# Fitting a minibinder to a Pantoea YrhA family protein

An isoleucine sits beside an arginine on a loop of the target, a YrhA family protein from Pantoea, offering a nonpolar spot in a site rich in acidic side chains.

Target sequence: MLDTEMSGVINNTVDLAQKLGYPVNPPCKEPKPVEGITGDLKAELQSFWSQYLEFVASVDGFSIDGFSIFGLASHGDELNGLAEYNAELSGTESAEEGNRGFIWIGTSGTDWYVYNIPANSWEIRDRIAIDEVYDSFTNFRDLLMSILNRIKEANDLA

Starting minibinder, 64 residues: SQLERDREIVAAFADALEEAVRTGDYRALRGAVPPRERRRAIWNTGFRPGRSLLDRLIRAALRR

Predicted complex (target, then binder):
């Protein structure tokens, strides 16, 4: 059963994508944790997976006006899902940056969207200066709403 | 005006991005302007760097 607030986020995602002319990704068919993203599926990851999977069970990521949340699978012209992006970003990071403990969950032209594993927080960070934190949230739905509100502002929508 | 300043910031960033592509050295992208100011300048001017190109450059810079 969807969280009532997550249902609102999902409806906003679908409405905004349709209004702006972007495809709406289908639900993930078997929404379950993927192995190997951080090497472990420990208790500290249960908060991440429970929240991320709730969203992708209804809409498997999105790409709206250059703002993206990675799905578990690739869709349309998007060639990578969550696991592939994290493998690419972790495999190419320096040893110092590879120890940050992030799950990379999306991006925009100015921002990275991450889950910070040690902090148990959903964060918006600068696309270039990754140490710069713009926002931090205790739950995924608030991160998602922040992104959707930015898309609306960028397109002069109420 | 603030819009003129924002346009100058974005122009400088676009030049730095082209230079980074040419030289393969992406570290300068981090330094010239405070990140929050650059972010606001990009937002205010509507500048849209190519997503694939910017992603590739940022990943390369993170390697360094």
């Amino acid at each position: 059963m969807l969280d009532t607030e997550m249902s609102g986020v999902i409806n906003n995602t679908v409405d905004l994508a349709q209004k702006l002319g972007y495809p709406v990704n289908p639900p993930c068919k078997e929404p379950k944790p993927v192995e190997g993203i951080t090497g472990d599926l420990k208790a500290e990851l249960q908060s991440f997976w429970s929240q991320y999977l709730e969203f992708v069970a209804s809409v498997d990521g999105f790409s709206i006006d250059g703002f993206s949340i990675f799905g578990l699978a690739s869709h349309g012209d998007e060639l990578n899902g969550l696991a592939e992006y994290n493998a690419e970003l972790s495999g190419t990071e320096s040893a110092e940056e590879g120890n940050r403990g992030f799950i990379w969950i999306g991006t925009s032209g100015t921002d990275w969207y991450v889950y910070n594993i040690p902090a148990n927080s959903w964060e918006i960070r600068d696309r270039i200066a990754i140490d710069e934190v713009y926002d931090s949230f205790t739950n995924f739905r608030d991160l998602l709403m922040s992104i959707l509100n930015r898309i609306k502002e960028a397109n002069d929508l109420a | 005006s603030q819009l003129e300043r924002d346009r100058e910031i974005v122009a400088a960033f676009a030049d730095a991005l082209e230079e980074a592509v040419r030289t393969g050295d992406y570290r300068a992208l981090r330094g010239a302007v405070p990140p929050r100011e650059r972010r606001r300048a990009i937002w205010n001017t509507g500048f849209r760097p190519g997503r694939s190109l910017l992603d590739r450059l940022i990943r390369a810079a993170l390697r360094r």

That isoleucine is I128, and binder residues F13, R38 and I58 rest against it at the start. Every structure and outcome here reflects a computed view of the interface, with nothing measured in a lab. Each candidate makes replacements in the working design, the best so far, and is compared with it.

## R30K/R59F

Should we expect R30K/R59F to leave binding intact, or change it? The prediction is a change for the better.

Binder R59 lies against target Y85, E88 and L89, forming a salt bridge with E88. F59 gives up the bridge but keeps those neighbours and adds L79, suggesting that a ring suits this largely nonpolar patch. Binder position 30 only grazes target I128 either way. Both replacements carry forward, their effects unseparated.

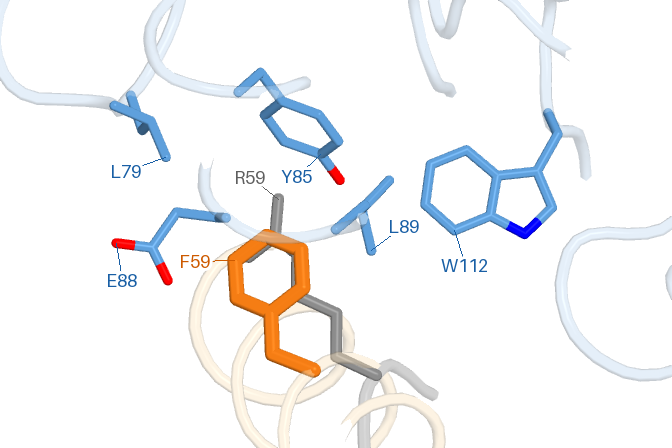
R59F among target L79, Y85, E88 and L89, with the old side chain gray, the new one orange and target residues blue. Each close-up shows one of several predicted models, with close polar atoms joined by dashes; the text counts only contacts that most of the models share.

## W43N/R63K

Is W43N/R63K likely to harm binding? Yes, the predicted harm is large, and the pair is dropped.

Binder W43 hydrogen-bonds to target T110 and leans on R150, whereas the shorter N43 only hydrogen-bonds to R150. Binder K63 loses the salt bridge and backbone hydrogen bond that R63 makes with target E88. Binder R51 also loses contacts, so the cost may have several sources.

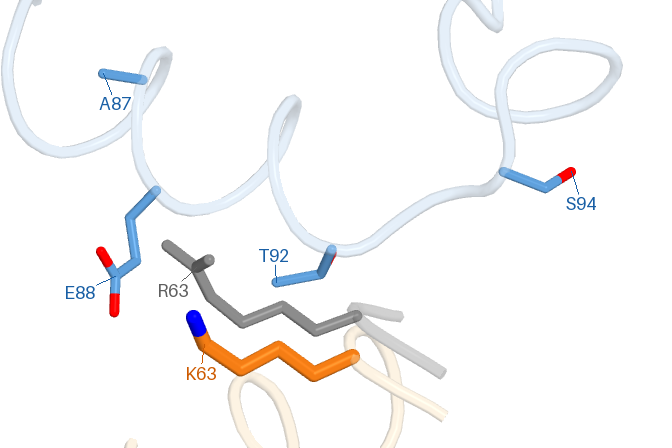
R63K near target E88 and T92.

## R39D/R51Q

What happens if we go with R39D/R51Q? Predicted binding gets much weaker, so neither stays.

Binder R39 lies against target T110 and Y134 and pairs with D111, which an aspartate would plausibly repel. Binder R51 touches target E78 and hydrogen-bonds to N80 and the L79 backbone. The candidate cannot be placed reliably, leaving its new contacts unknown.

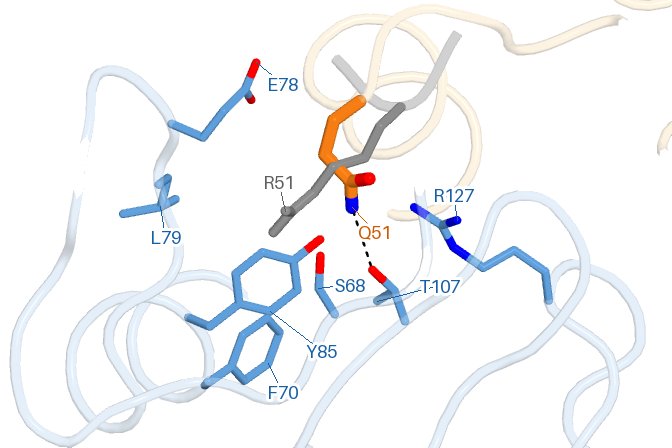
R51Q near target E78, L79 and R127.

## P49V/S52R

True or false: with P49V/S52R, the binder falls behind the working design? False; it is predicted to bind better, and both are kept.

Binder V49 rests on target G109 just as proline does. S52 skims target E78, and R52 skims both D77 and E78. These contacts explain little, though a more flexible loop or a positive charge near the acids might help.

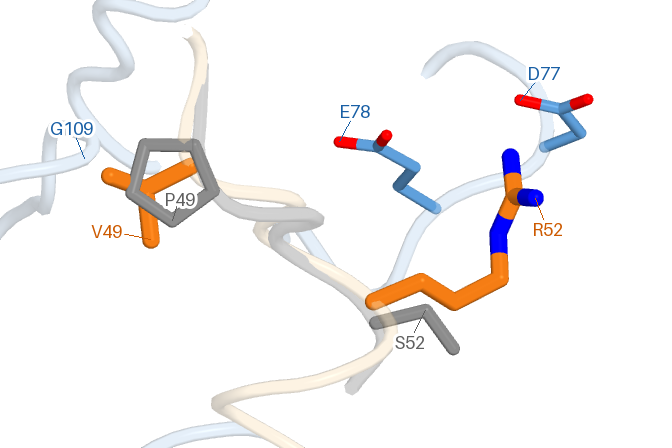
P49V/S52R beside target D77, E78 and G109.

## R38E/D55N

Would R38E/D55N make the binder better? Probably not; it looks far worse in the prediction and is discarded.

In the working design, binder R38 pairs with target D126 and covers I128, while binder D55 pairs with target R127 and hydrogen-bonds to Y85. No dependable arrangement emerges for the candidate. Reversing one charge and erasing the other probably spoils the match to these adjacent, opposite charges.

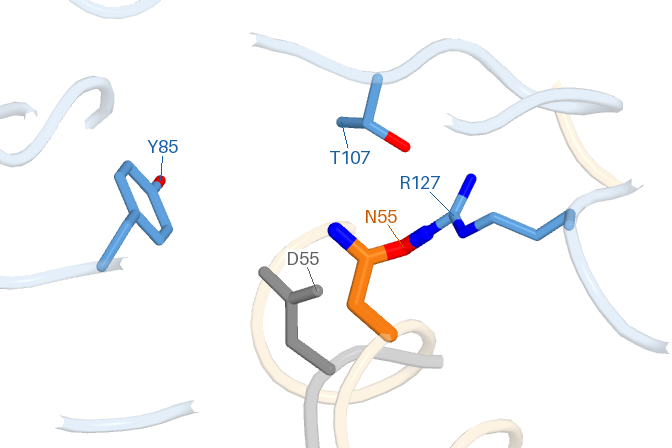
D55N near target Y85, T107 and R127.

## R51Q/L62Y

Might R51Q/L62Y make this a weaker binder? It is predicted to be stronger, in fact, and becomes the working design.

Binder R51 forms a salt bridge with target E78 but sits near the like-charged R127. Neutral Q51 hydrogen-bonds to R127, T107 and the G66 backbone and lies along S108 and G109, plausibly relieving repulsion. Binder Y62 retains leucine's contact with target L89 and reaches T92, E97 and G98. Either could supply the gain, and R39D now seems the likelier cause of the loss with R39D/R51Q.

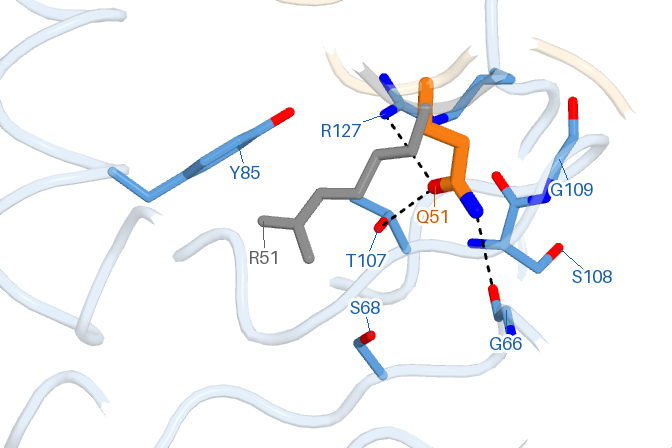
R51Q among target G66, T107, S108, G109 and R127.

## Q51I/F59Y

Should we expect Q51I/F59Y to preserve binding, or change it? The computed change is for the worse, so both are set aside.

Binder I51 touches target R127 and I128 but cannot make glutamine's side-chain hydrogen bonds. The binder shifts, with Y59 leaving target Y85 and E88 for neighbours including W104 and W112. Binder Y26 also releases target I128. The new contacts apparently fail to repay these losses.

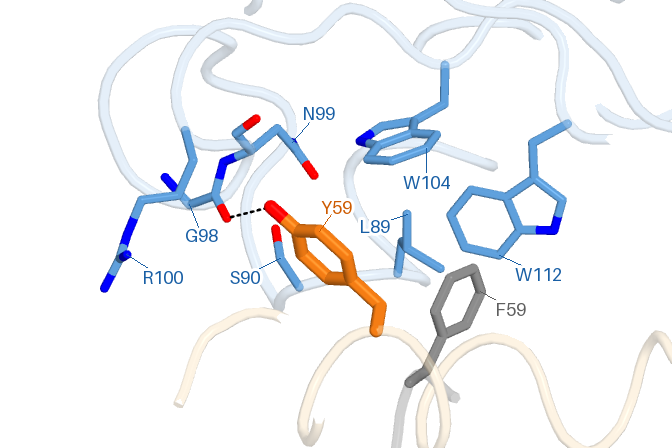
F59Y near target L89, N99, W104 and W112, with the old binder laid onto the new pose.

## A14S/V33I/W43Q

Is A14S/V33I/W43Q likely to be harmful? No, it is predicted to be about neutral, and the working design stands.

Binder positions 14 and 33 make no lasting target contact before or after. Q43 preserves tryptophan's hydrogen bond to target T110 and its contact with R150. Glutamine is one carbon longer than asparagine, which may explain why it reaches T110 where N43 does not.

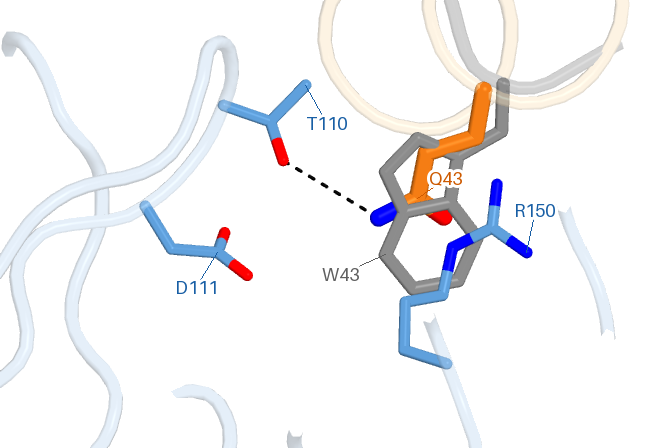
W43Q beside target T110, D111 and R150.

## R48N/R52L

What happens to binding with R48N/R52L? It is predicted to weaken, so the arginines stay.

Binder R48 forms a salt bridge with target D65, and R52 hydrogen-bonds to the backbone of target D77. Neither N48 nor L52 holds a steady contact. Long, positive side chains seem better suited to these acidic loops.

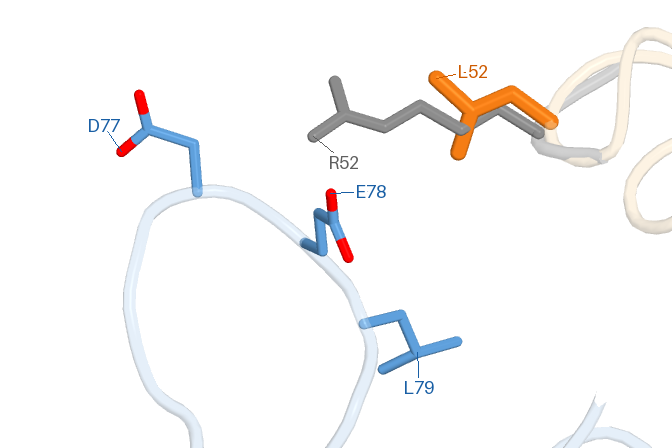
R52L near target D77, E78 and L79.

## V33I/L53A

True or false: V33I/L53A binds less well than the working design? False; it is modelled to bind about as well, though it is not adopted.

Neither binder position engages the target consistently with either side chain, which fits the result. Elsewhere, binder Y62 gains target S94, while binder R52 loses its hydrogen bond to D77.

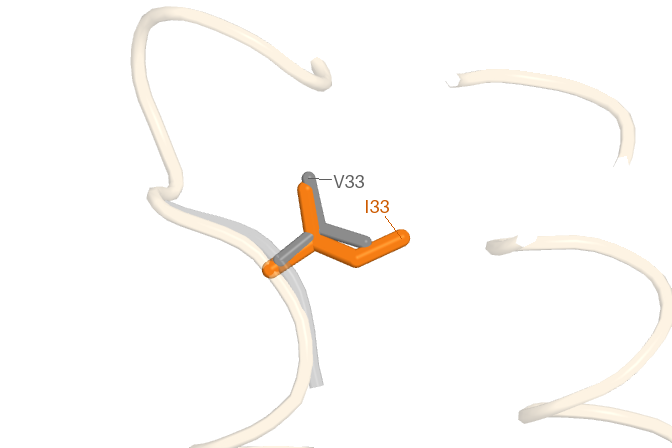
V33I, with no target residue near enough to draw.

## E8A/W43Q

Would E8A/W43Q improve the binder? Probably not; predicted binding is roughly unchanged, and the pair is left out.

Binder position 8 has no stable partner on the target as glutamate or alanine. Q43 again matches tryptophan's contacts with target T110 and R150, suggesting that the large ring is dispensable.

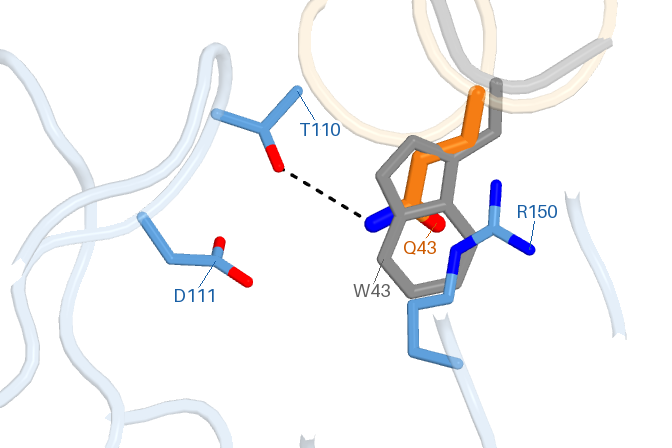
W43Q with target T110, D111 and R150.

## L17F/R27E/W43Q

Might L17F/R27E/W43Q weaken binding? The prediction is stronger binding, and all three carry forward.

Binder Q43 keeps the contacts with target T110 and R150, position 17 stays off the interface, and E27 loses R27's salt bridge to target E97. The contacts do not explain the gain. Since W43Q also appears in neutral candidates, L17F or R27E may be responsible, perhaps through the binder's own fold.

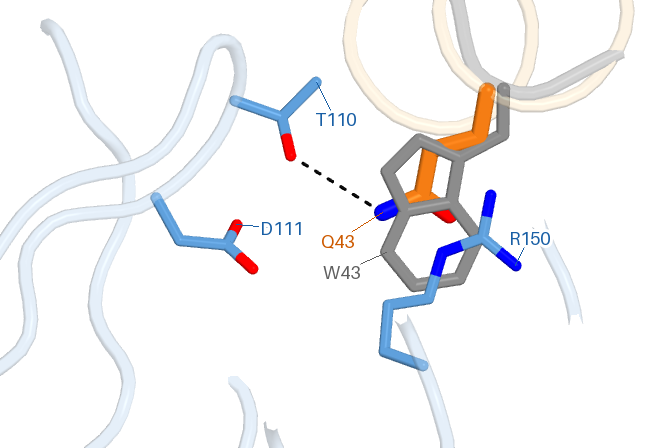
W43Q next to target T110, D111 and R150.

## L29K/D55H/Y62L

Should we expect L29K/D55H/Y62L to leave binding intact? No, the prediction is much worse, and none is retained.

Binder L29 rests on target I128, D55 pairs with target R127, and Y62 lies against target L89 and R100. The candidate's placement is too uncertain to give new contacts. A charge beside I128 and a lost salt bridge are both plausible costs, while leucine at 62 is tolerated in earlier working designs.

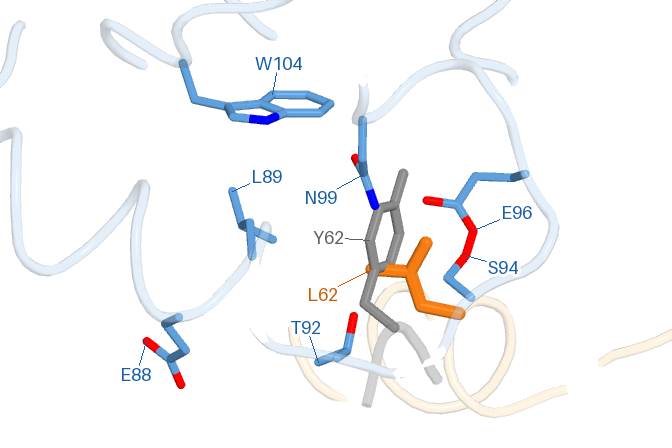
Y62L near target E88, L89 and T92.

## R38Q/Q51S

Is R38Q/Q51S likely to hurt binding? Yes, severely by the prediction, so the working design stays.

Glutamine lacks the charge that binder R38 offers target D126, and serine may be too short to span Q51's target partners G66, T107 and R127. Both explanations are inferences, since the candidate yields no trustworthy complex.

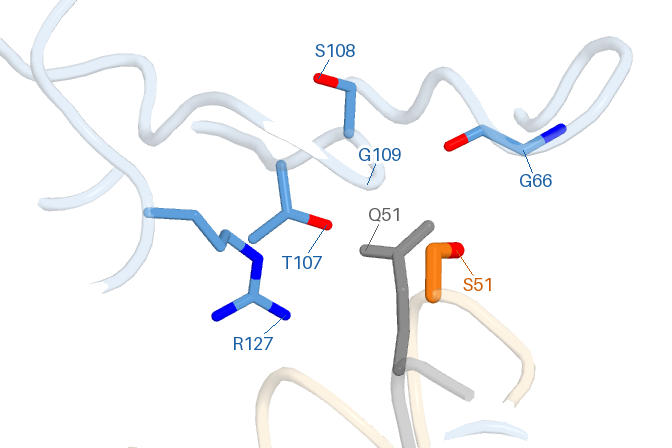
Q51S near target G66, T107 and R127, with the candidate laid onto the earlier design's pose.

## R38V/F59N

What happens if we choose R38V/F59N? Expected binding falls sharply, and the pair is rejected.

Binder V38 cannot form arginine's salt bridge with target D126. Small, polar N59 seems a poor substitute for a ring against target L79, Y85 and L89. With no reliable placement, the new contacts remain unknown.

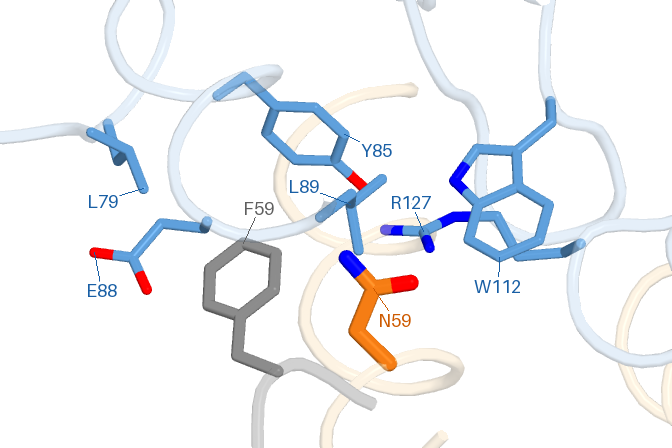
F59N near target L79, Y85 and L89, with the candidate laid onto the earlier design's pose.

## R48E/Q51I/R52I

True or false: R48E/Q51I/R52I no longer matches the working design? True; it is predicted to bind far less well and is dropped.

Binder E48 loses the salt bridge to target D65, and I52 loses those to D77 and E78. Binder I51 merely rests on target G109, without glutamine's hydrogen bonds. Together, the replacements probably strip this stretch of its polar grip.

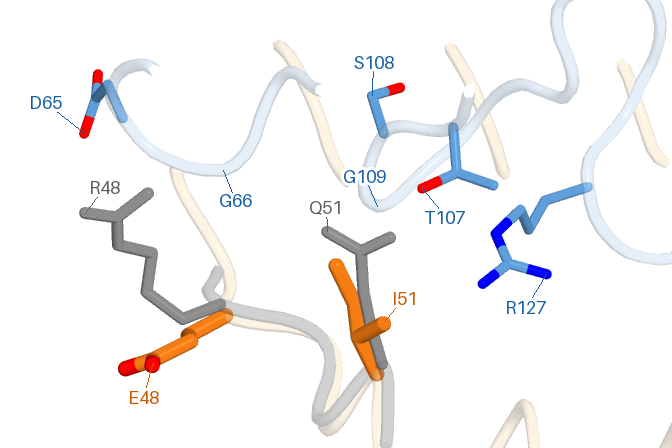
R48E/Q51I near target D65, G66, G109 and R127.

## What the target wants

The best design combines L17F/R27E/R30K/W43Q/P49V/R51Q/S52R/R59F/L62Y. It is predicted to be far better than the start, with a confidently modelled interface.

Final sequence: SQLERDREIVAAFADAFEEAVRTGDYEALKGAVPPRERRRAIQNTGFRVGQRLLDRLIFAAYRR

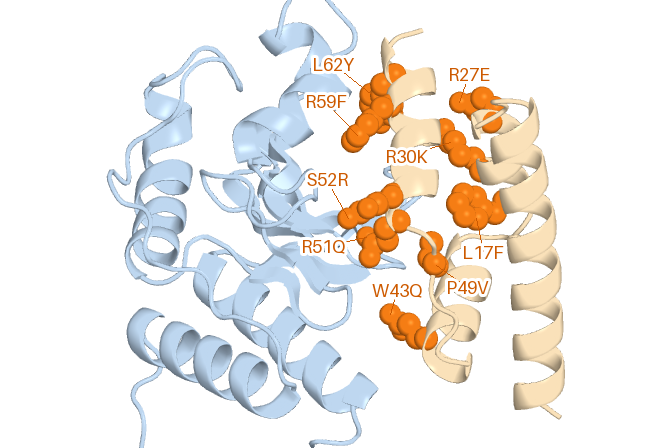
The whole final complex, with the target pale blue, the binder pale orange and side chains that differ from the start as orange spheres.

The predictions favor matched charges: binder R38 against target D126, R39 against D111, and D55 against R127. Every candidate that replaces one of these fares far worse, though always alongside other replacements. Binder R48 and R52 suit the target's acidic D65, D77 and E78, while binder R36 and R63 pair with target E132 and E88.

The favored design also surrounds target I128 with binder F13, Y26, L29 and L54, and sets the rings of F59 and Y62 against target L89. Binder position 51 appears to prefer a neutral hydrogen-bonding side chain with glutamine's reach, and position 43 accepts glutamine or tryptophan.

The predictions argue against removing or reversing the central charges, putting isoleucine at 51 or nonpolar residues at 52, and shortening polar side chains until they miss their partners.